# Changing a Minibinder Against DUF984, One Side Chain at a Time

Our target was a DUF984 protein from Burkholderiales, and the sequence we used may represent just one domain of it. The site spread across helices, strands and loops, mixing aromatic and other nonpolar surfaces with charged side chains and exposed backbone.

Here was the target: MRTIWEAYGAAIGRDRSSDFYEPFHFHDNNQGALELATLVLQGTKRGSASLVWTYEHDNKRPPWPGSLSIMTDWLGTPLGIIETRTIEAVPFDDVTAEFAASEGEGDLSLRYWRQGHWDYFTRECRRIGRRPDPRMLVFCERFDLVFAMNPGVPHAPAS

And here was the starting minibinder, 63 residues long: MKKFKFDFGSREMGILALKAEARNRGPRGREARRLLKIVDDLSDEEVKEAVEELYEDLFRYRF

Every structure and binding effect you will meet was computed, not measured.

Let's get our bearings. The binder's opening loop lay against the target around Pro23 and Leu75, and its first helix crossed target Phe20. Its tail, Arg60 through Phe63, ran past target His27. Each trial made a change to the best design so far, which we'll call the baseline.

## Trial 1: Y61P

The predicted effect of Y61P on binding was neutral. In the binder's tail, Tyr61 had rested against target Thr54, Tyr55, Asp58 and Lys60, with a hydrogen bond to Asp58. Proline instead touched target His27, and its backbone bonded to target Tyr120 while binder Arg60 lost that same link. The trade apparently came out even, and the baseline stayed.

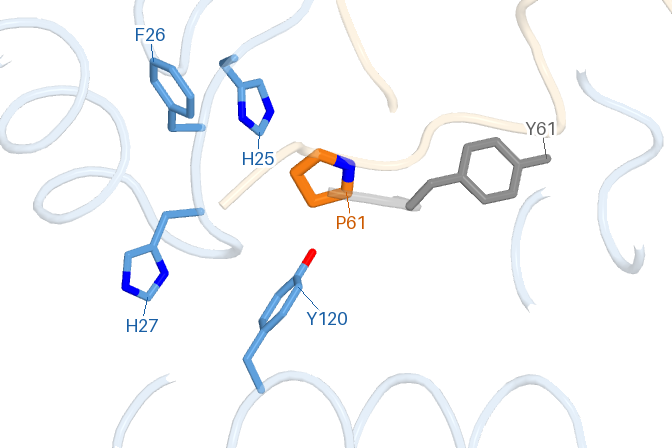
Y61P near target His25, Phe26, His27 and Tyr120, with the old binder laid onto the new pose, the old side chain gray, the new one orange and target residues blue. The close-ups each come from a single predicted structure, whose polar contacts are dashed; the discussion ignores those that don't recur across predictions.

## Trial 2: R62L

With R62L, the modelled association seemed to deteriorate. Next along the tail, Arg62 had formed salt bridges with target Glu22 and Glu141, hydrogen-bonded to Ser69 and the His27 backbone, and lain against Tyr21, Phe24, Phe26 and Pro63. Leucine, shorter and uncharged, only grazed the target. Losing that network probably explained the result, and the change was dropped.

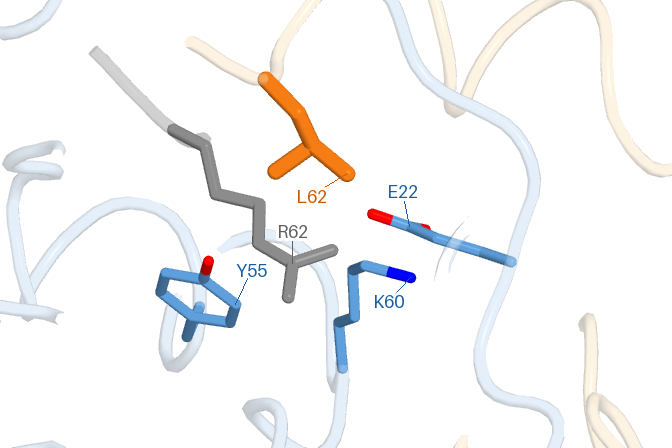
R62L with target Glu22, Tyr55 and Lys60, the old binder overlaid on the new pose.

## Trial 3: F63R

Relative to the baseline, F63R was predicted to bind about the same. The binder's terminal phenylalanine had sat among target His27, Leu36, Glu105, His117 and Tyr120. Arginine gave up Leu36 but added a salt bridge to Glu105 and hydrogen bonds to both histidines. Backbone bonds to target Lys45, Ser48 and Ala49 survived, which may be why such different side chains served equally. Phenylalanine stayed.

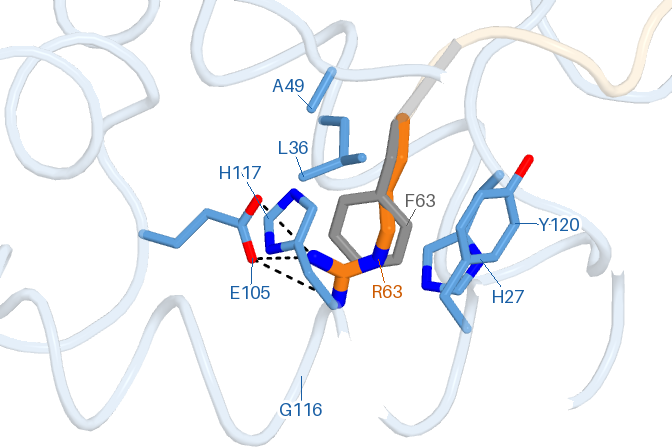
F63R among target His27, Leu36, Glu105, His117 and Tyr120.

## Trial 4: N24K

The N24K variant's computed grip was far looser than before. Just past the binder's first helix, Asn24 had hydrogen-bonded to the backbone of target Arg61. Lysine bonded to the target's Tyr21 backbone instead and paired with Glu22, but also approached the positive Lys60. That repulsion and the lost bond plausibly outweighed the new salt bridge. Asparagine was retained.

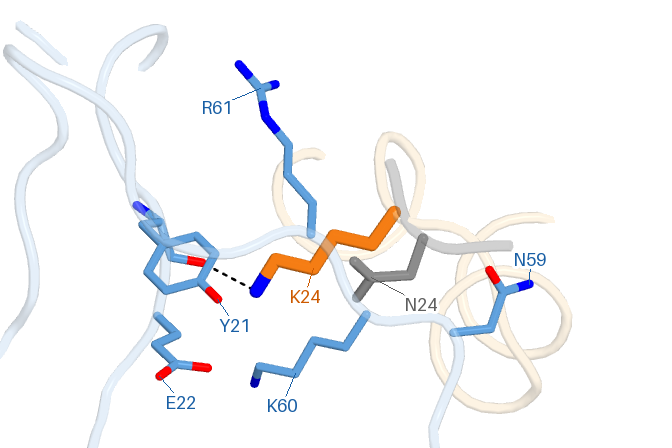
N24K beside target Tyr21, Glu22, Lys60 and Arg61.

## Trial 5: L16T

L16T had a favorable effect on predicted binding. On the first helix, Leu16 had touched target Trp5, Ser17 and Phe20, and threonine kept only the latter two. Meanwhile, binder Glu12 no longer sat close to the similarly charged target Glu6. Perhaps the smaller, more polar side chain let the helix settle with less repulsion. This became the baseline.

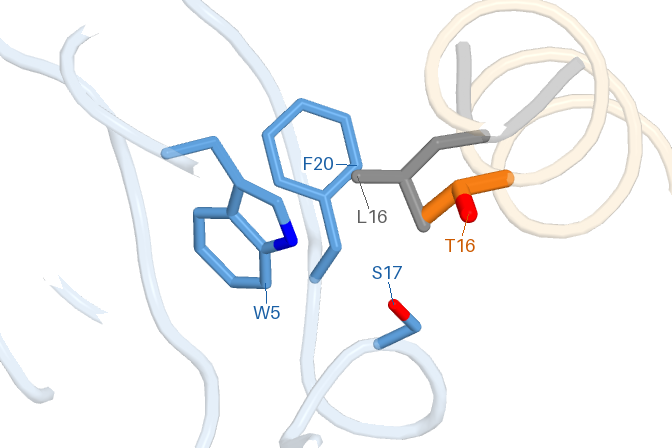
L16T with target Trp5, Ser17 and Phe20.

## Trial 6: Y61P

With Y61P on this new baseline, the predicted association seemed to hold. Proline lost tyrosine's hydrogen bond to target Asp58 but lay against Ser50, Thr54 and Tyr55. Binder Phe59 also reached those last two, and binder Glu21 gained a salt bridge to target Lys60. These contacts may have compensated, but the change was not adopted.

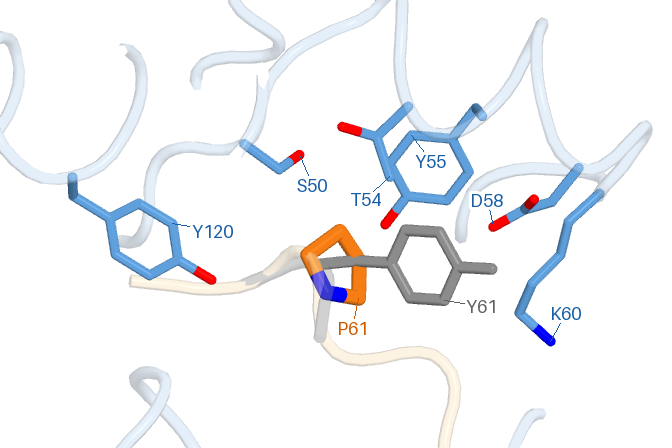
Y61P with target Ser50, Thr54, Tyr55, Asp58 and Lys60.

## Trial 7: A20F

Compared with the baseline, A20F was expected to bind far worse. The small Ala20 on the first helix had rested on target Phe20. The new ring met target Tyr21, Arg61 and Trp64 instead. Now notice the neighbors: binder Asn24 and Arg25 lost their hydrogen bonds to the backbone of target Arg61 and Asn59. The rigid ring probably pried that loop away, and alanine stayed.

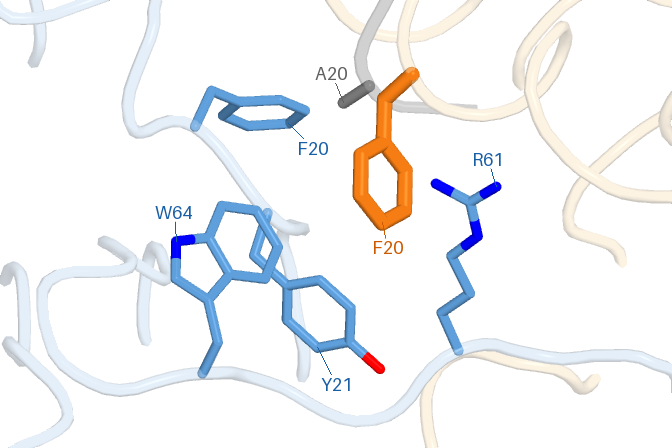
The binder's A20F change with target Phe20, Tyr21, Arg61 and Trp64.

## Trial 8: F6R

The F6R variant's modelled grip was much looser. In the opening loop, Phe6 had covered a largely nonpolar patch of target Pro23, Ile70, Thr72 and Pro78. Arginine found no lasting contact, and binder Phe4 slipped off target His25 and Leu75 while gaining Thr72. A charged group presumably could not replace a water-shunning ring here. The change was discarded.

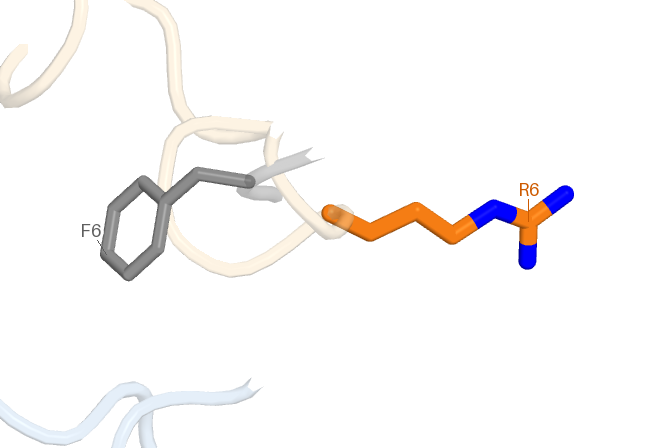
F6R with the old binder overlaid on the new pose and no target residue near enough to draw.

## Trial 9: A20M

The computed effect of A20M on binding was neutral. Methionine exchanged alanine's contact with target Phe20 for Tyr21 and Trp64, and nothing was lost elsewhere. So added size alone hardly explained the phenylalanine result: a flexible chain could likely bend where a ring could not. The baseline kept alanine.

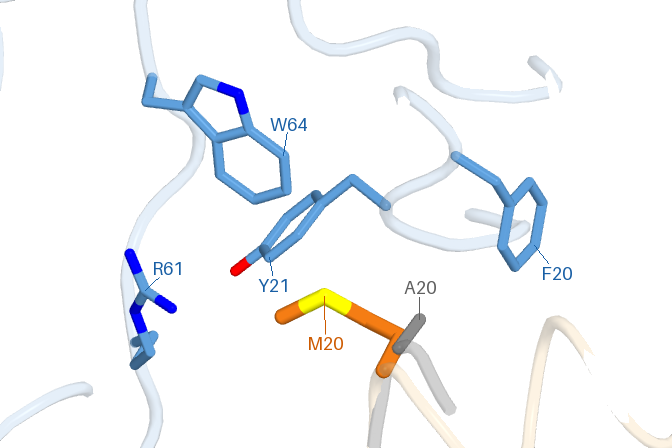
A20M with target Phe20, Tyr21, Arg61 and Trp64.

## Trial 10: R23W

With R23W, the modelled association appeared to hold. In this baseline, Arg23 at the end of the first helix had hydrogen-bonded to the backbone of target Ser18 and leaned on Arg61. Tryptophan kept only the latter contact, while the backbone of binder Ala20 gained a bond to target Arg61. One bond may have offset the other, and arginine remained.

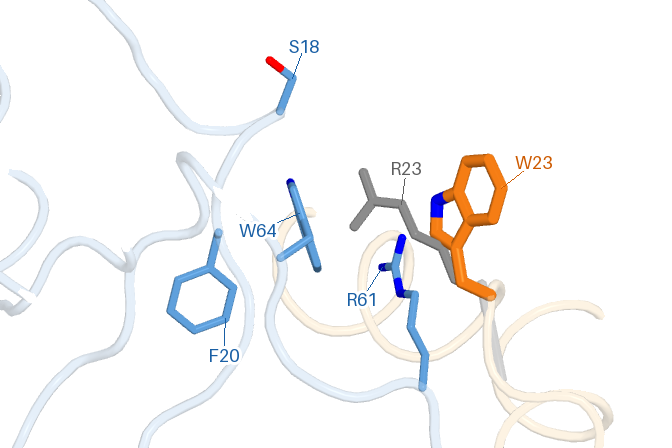
R23W near target Ser18, Phe20, Arg61 and Trp64.

## Trial 11: R62I

Relative to the baseline, R62I was predicted to bind far worse. Isoleucine touched only target Phe24, surrendering arginine's salt bridges and hydrogen bonds. Next door, binder Tyr61 came away from target Thr54 and Tyr55, suggesting that arginine had helped position the tail around it. The change was dropped.

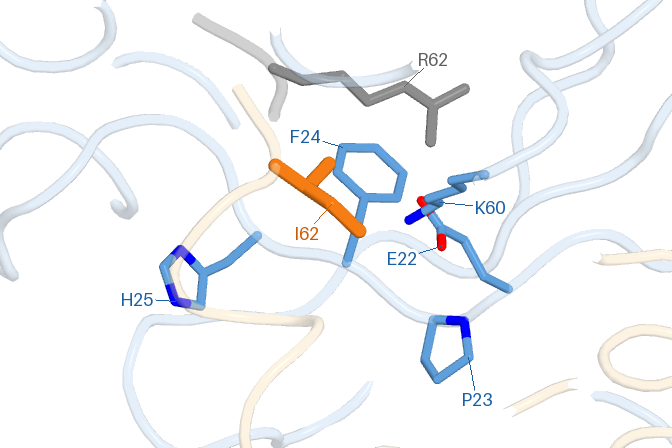
R62I with target Glu22, Pro23, Phe24 and His25, the old binder overlaid on the new pose.

## Trial 12: Y55R

The Y55R variant's predicted grip was looser than before. The binder's own Tyr55, on its third helix, had lain against target Glu22 and Pro23. Arginine formed a salt bridge with Glu22 and bonded to the Pro23 backbone, but came near target Lys60, and binder Arg25 lost its backbone bond to target Asn59. As with N24K, reaching Glu22 may have carried a price in repulsion, and the missing ring may have mattered too. Tyrosine stayed.

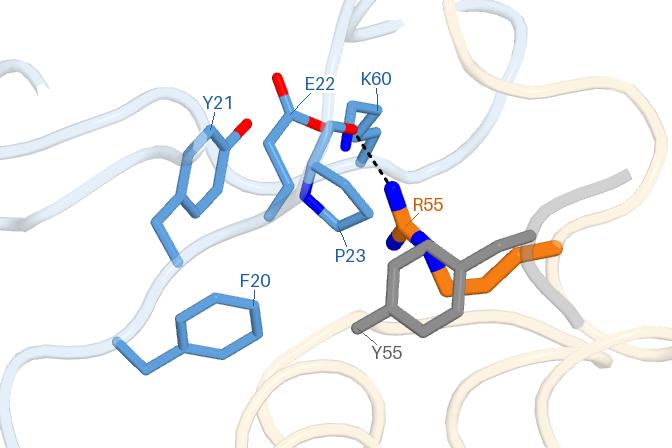
Y55R beside target Glu22, Pro23 and Lys60.

## Trial 13: R62V

R62V was detrimental to computed binding. Valine preserved contact with target Phe24 and Phe26, and even the backbone bond to His27. But it offered nothing to Glu22, Glu141 or Ser69, and binder Phe63 lost its bond to target Ser48. Nonpolar contact alone seemed insufficient, and the baseline stood.

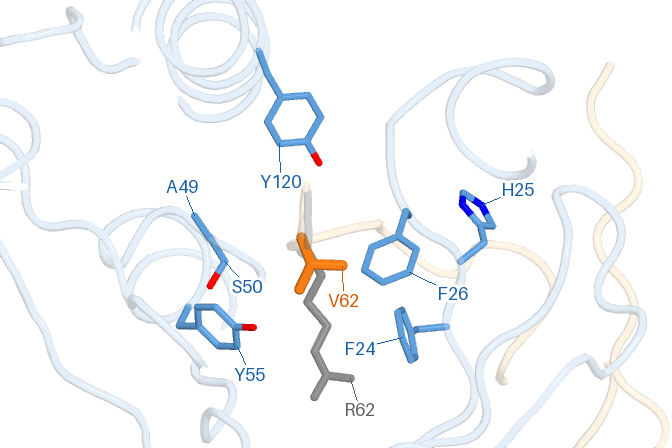
R62V with target Phe24, His25, Phe26 and Ser50.

## Trial 14: F8P

With F8P, the predicted association seemed to improve. In the opening loop, Phe8 had rested on target Pro23, whereas proline merely brushed Thr3. Elsewhere, binder Thr16 gained a hydrogen bond to target Ser17, and binder Arg60 reached target Glu124, though it also neared the positive Arg123. Binder Phe6 lost target Thr72. These mixed shifts don't clearly explain the gain; proline may have stiffened the loop in a useful shape. F8P joined L16T in the baseline.

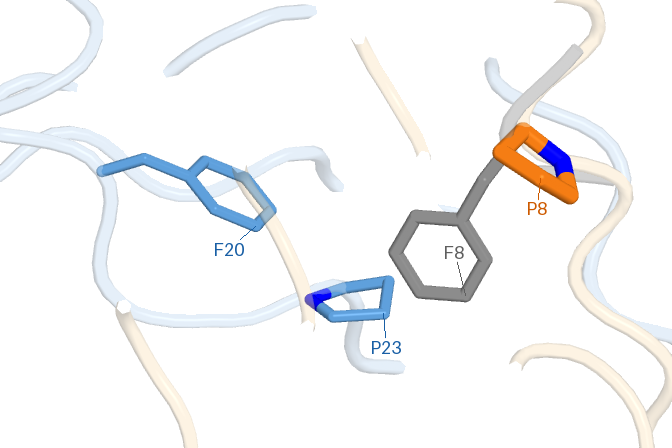
F8P with target Phe20 and Pro23.

## Trial 15: Y55M

Against that baseline, Y55M was expected to bind worse. Methionine touched target Pro23 just as tyrosine had, so the local contacts offered little explanation. Farther off, binder Arg60 shifted toward target His25 and His27 and lost its salt bridge with Asp28. Aromatic rings often stack well on proline, which might be why both replacements here fell short. Tyrosine was kept.

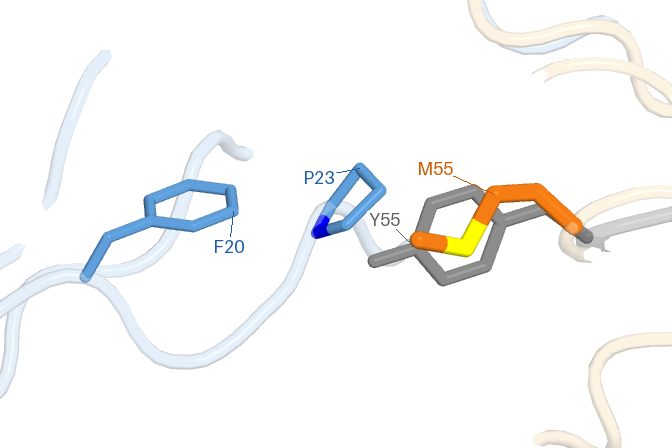
Y55M with target Phe20 and Pro23.

## Trial 16: R62I

The R62I variant's computed grip was looser on this baseline too. Isoleucine only skimmed the surface around target His27 and Ala49, without arginine's salt bridges, hydrogen bonds or close aromatic contacts. Binder Arg60 also lost its pairing with target Asp28. Again the disturbance seemed to spread along the tail, and arginine stayed.

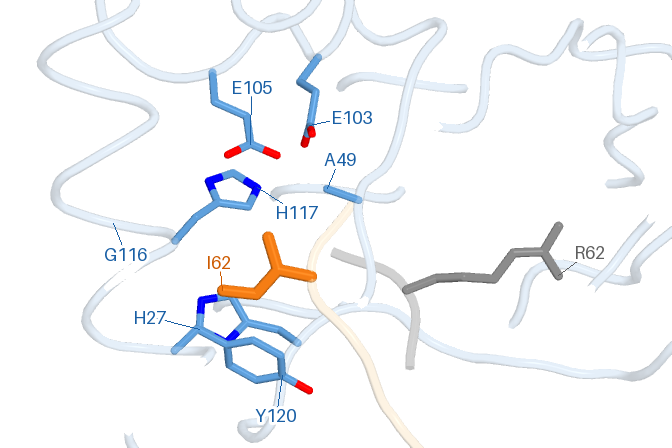
R62I with target His27, Ala49, Glu105 and Tyr120, the old binder overlaid on the new pose.

## Trial 17: Y61P

The predicted effect of Y61P was once more neutral. Proline kept contact with target Tyr55, lost the hydrogen bond to Asp58 and made a backbone bond to Tyr120. Binder Arg60 lost its salt bridge with target Asp28 and its contact with Glu124, but escaped the like charge of Arg123. Gains and losses apparently balanced, leaving the baseline unchanged.

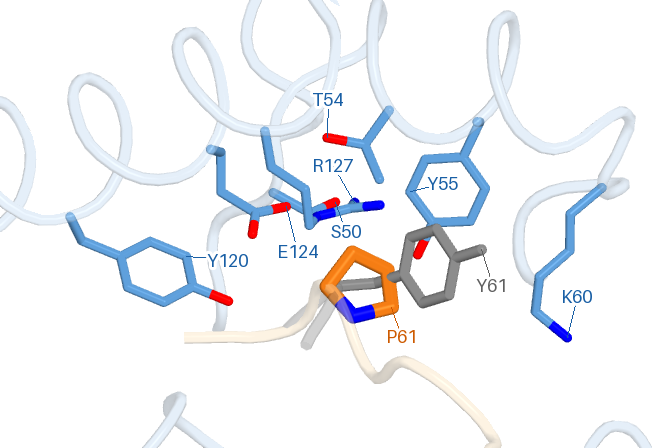
Y61P with target Thr54, Tyr55, Lys60, Tyr120 and Glu124.

## L16T+F8P

So where did we end up? The best design was L16T+F8P, predicted to bind far better than the start, with a confidently modelled interface.

Here was its sequence: MKKFKFDPGSREMGITALKAEARNRGPRGREARRLLKIVDDLSDEEVKEAVEELYEDLFRYRF

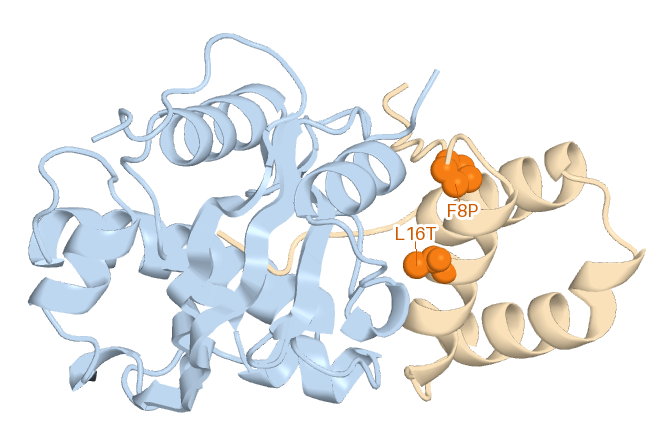
The whole complex, with the target pale blue, the binder pale orange and the L16T+F8P side chains as orange spheres.

What, then, did this target want from a binder? In the tail, the predictions favored arginine at 62, long enough to pass target Phe24 and Phe26 and charged to meet Glu22 and Glu141. Its neighbors were more forgiving: position 61 accepted proline, and position 63 accepted arginine with its backbone bonds intact. Around target Pro23, they favored aromatic rings at binder positions 6 and 55, yet proline over phenylalanine at 8.

Along the first helix, they favored the small, polar threonine at 16 and a small or flexible residue at 20, followed by Asn24 bonding to the target's backbone. And they argued against short nonpolar residues at 62, arginine at 6, a rigid ring at 20, and positive charges at 24 or 55, where a salt bridge to target Glu22 came with target Lys60 close by.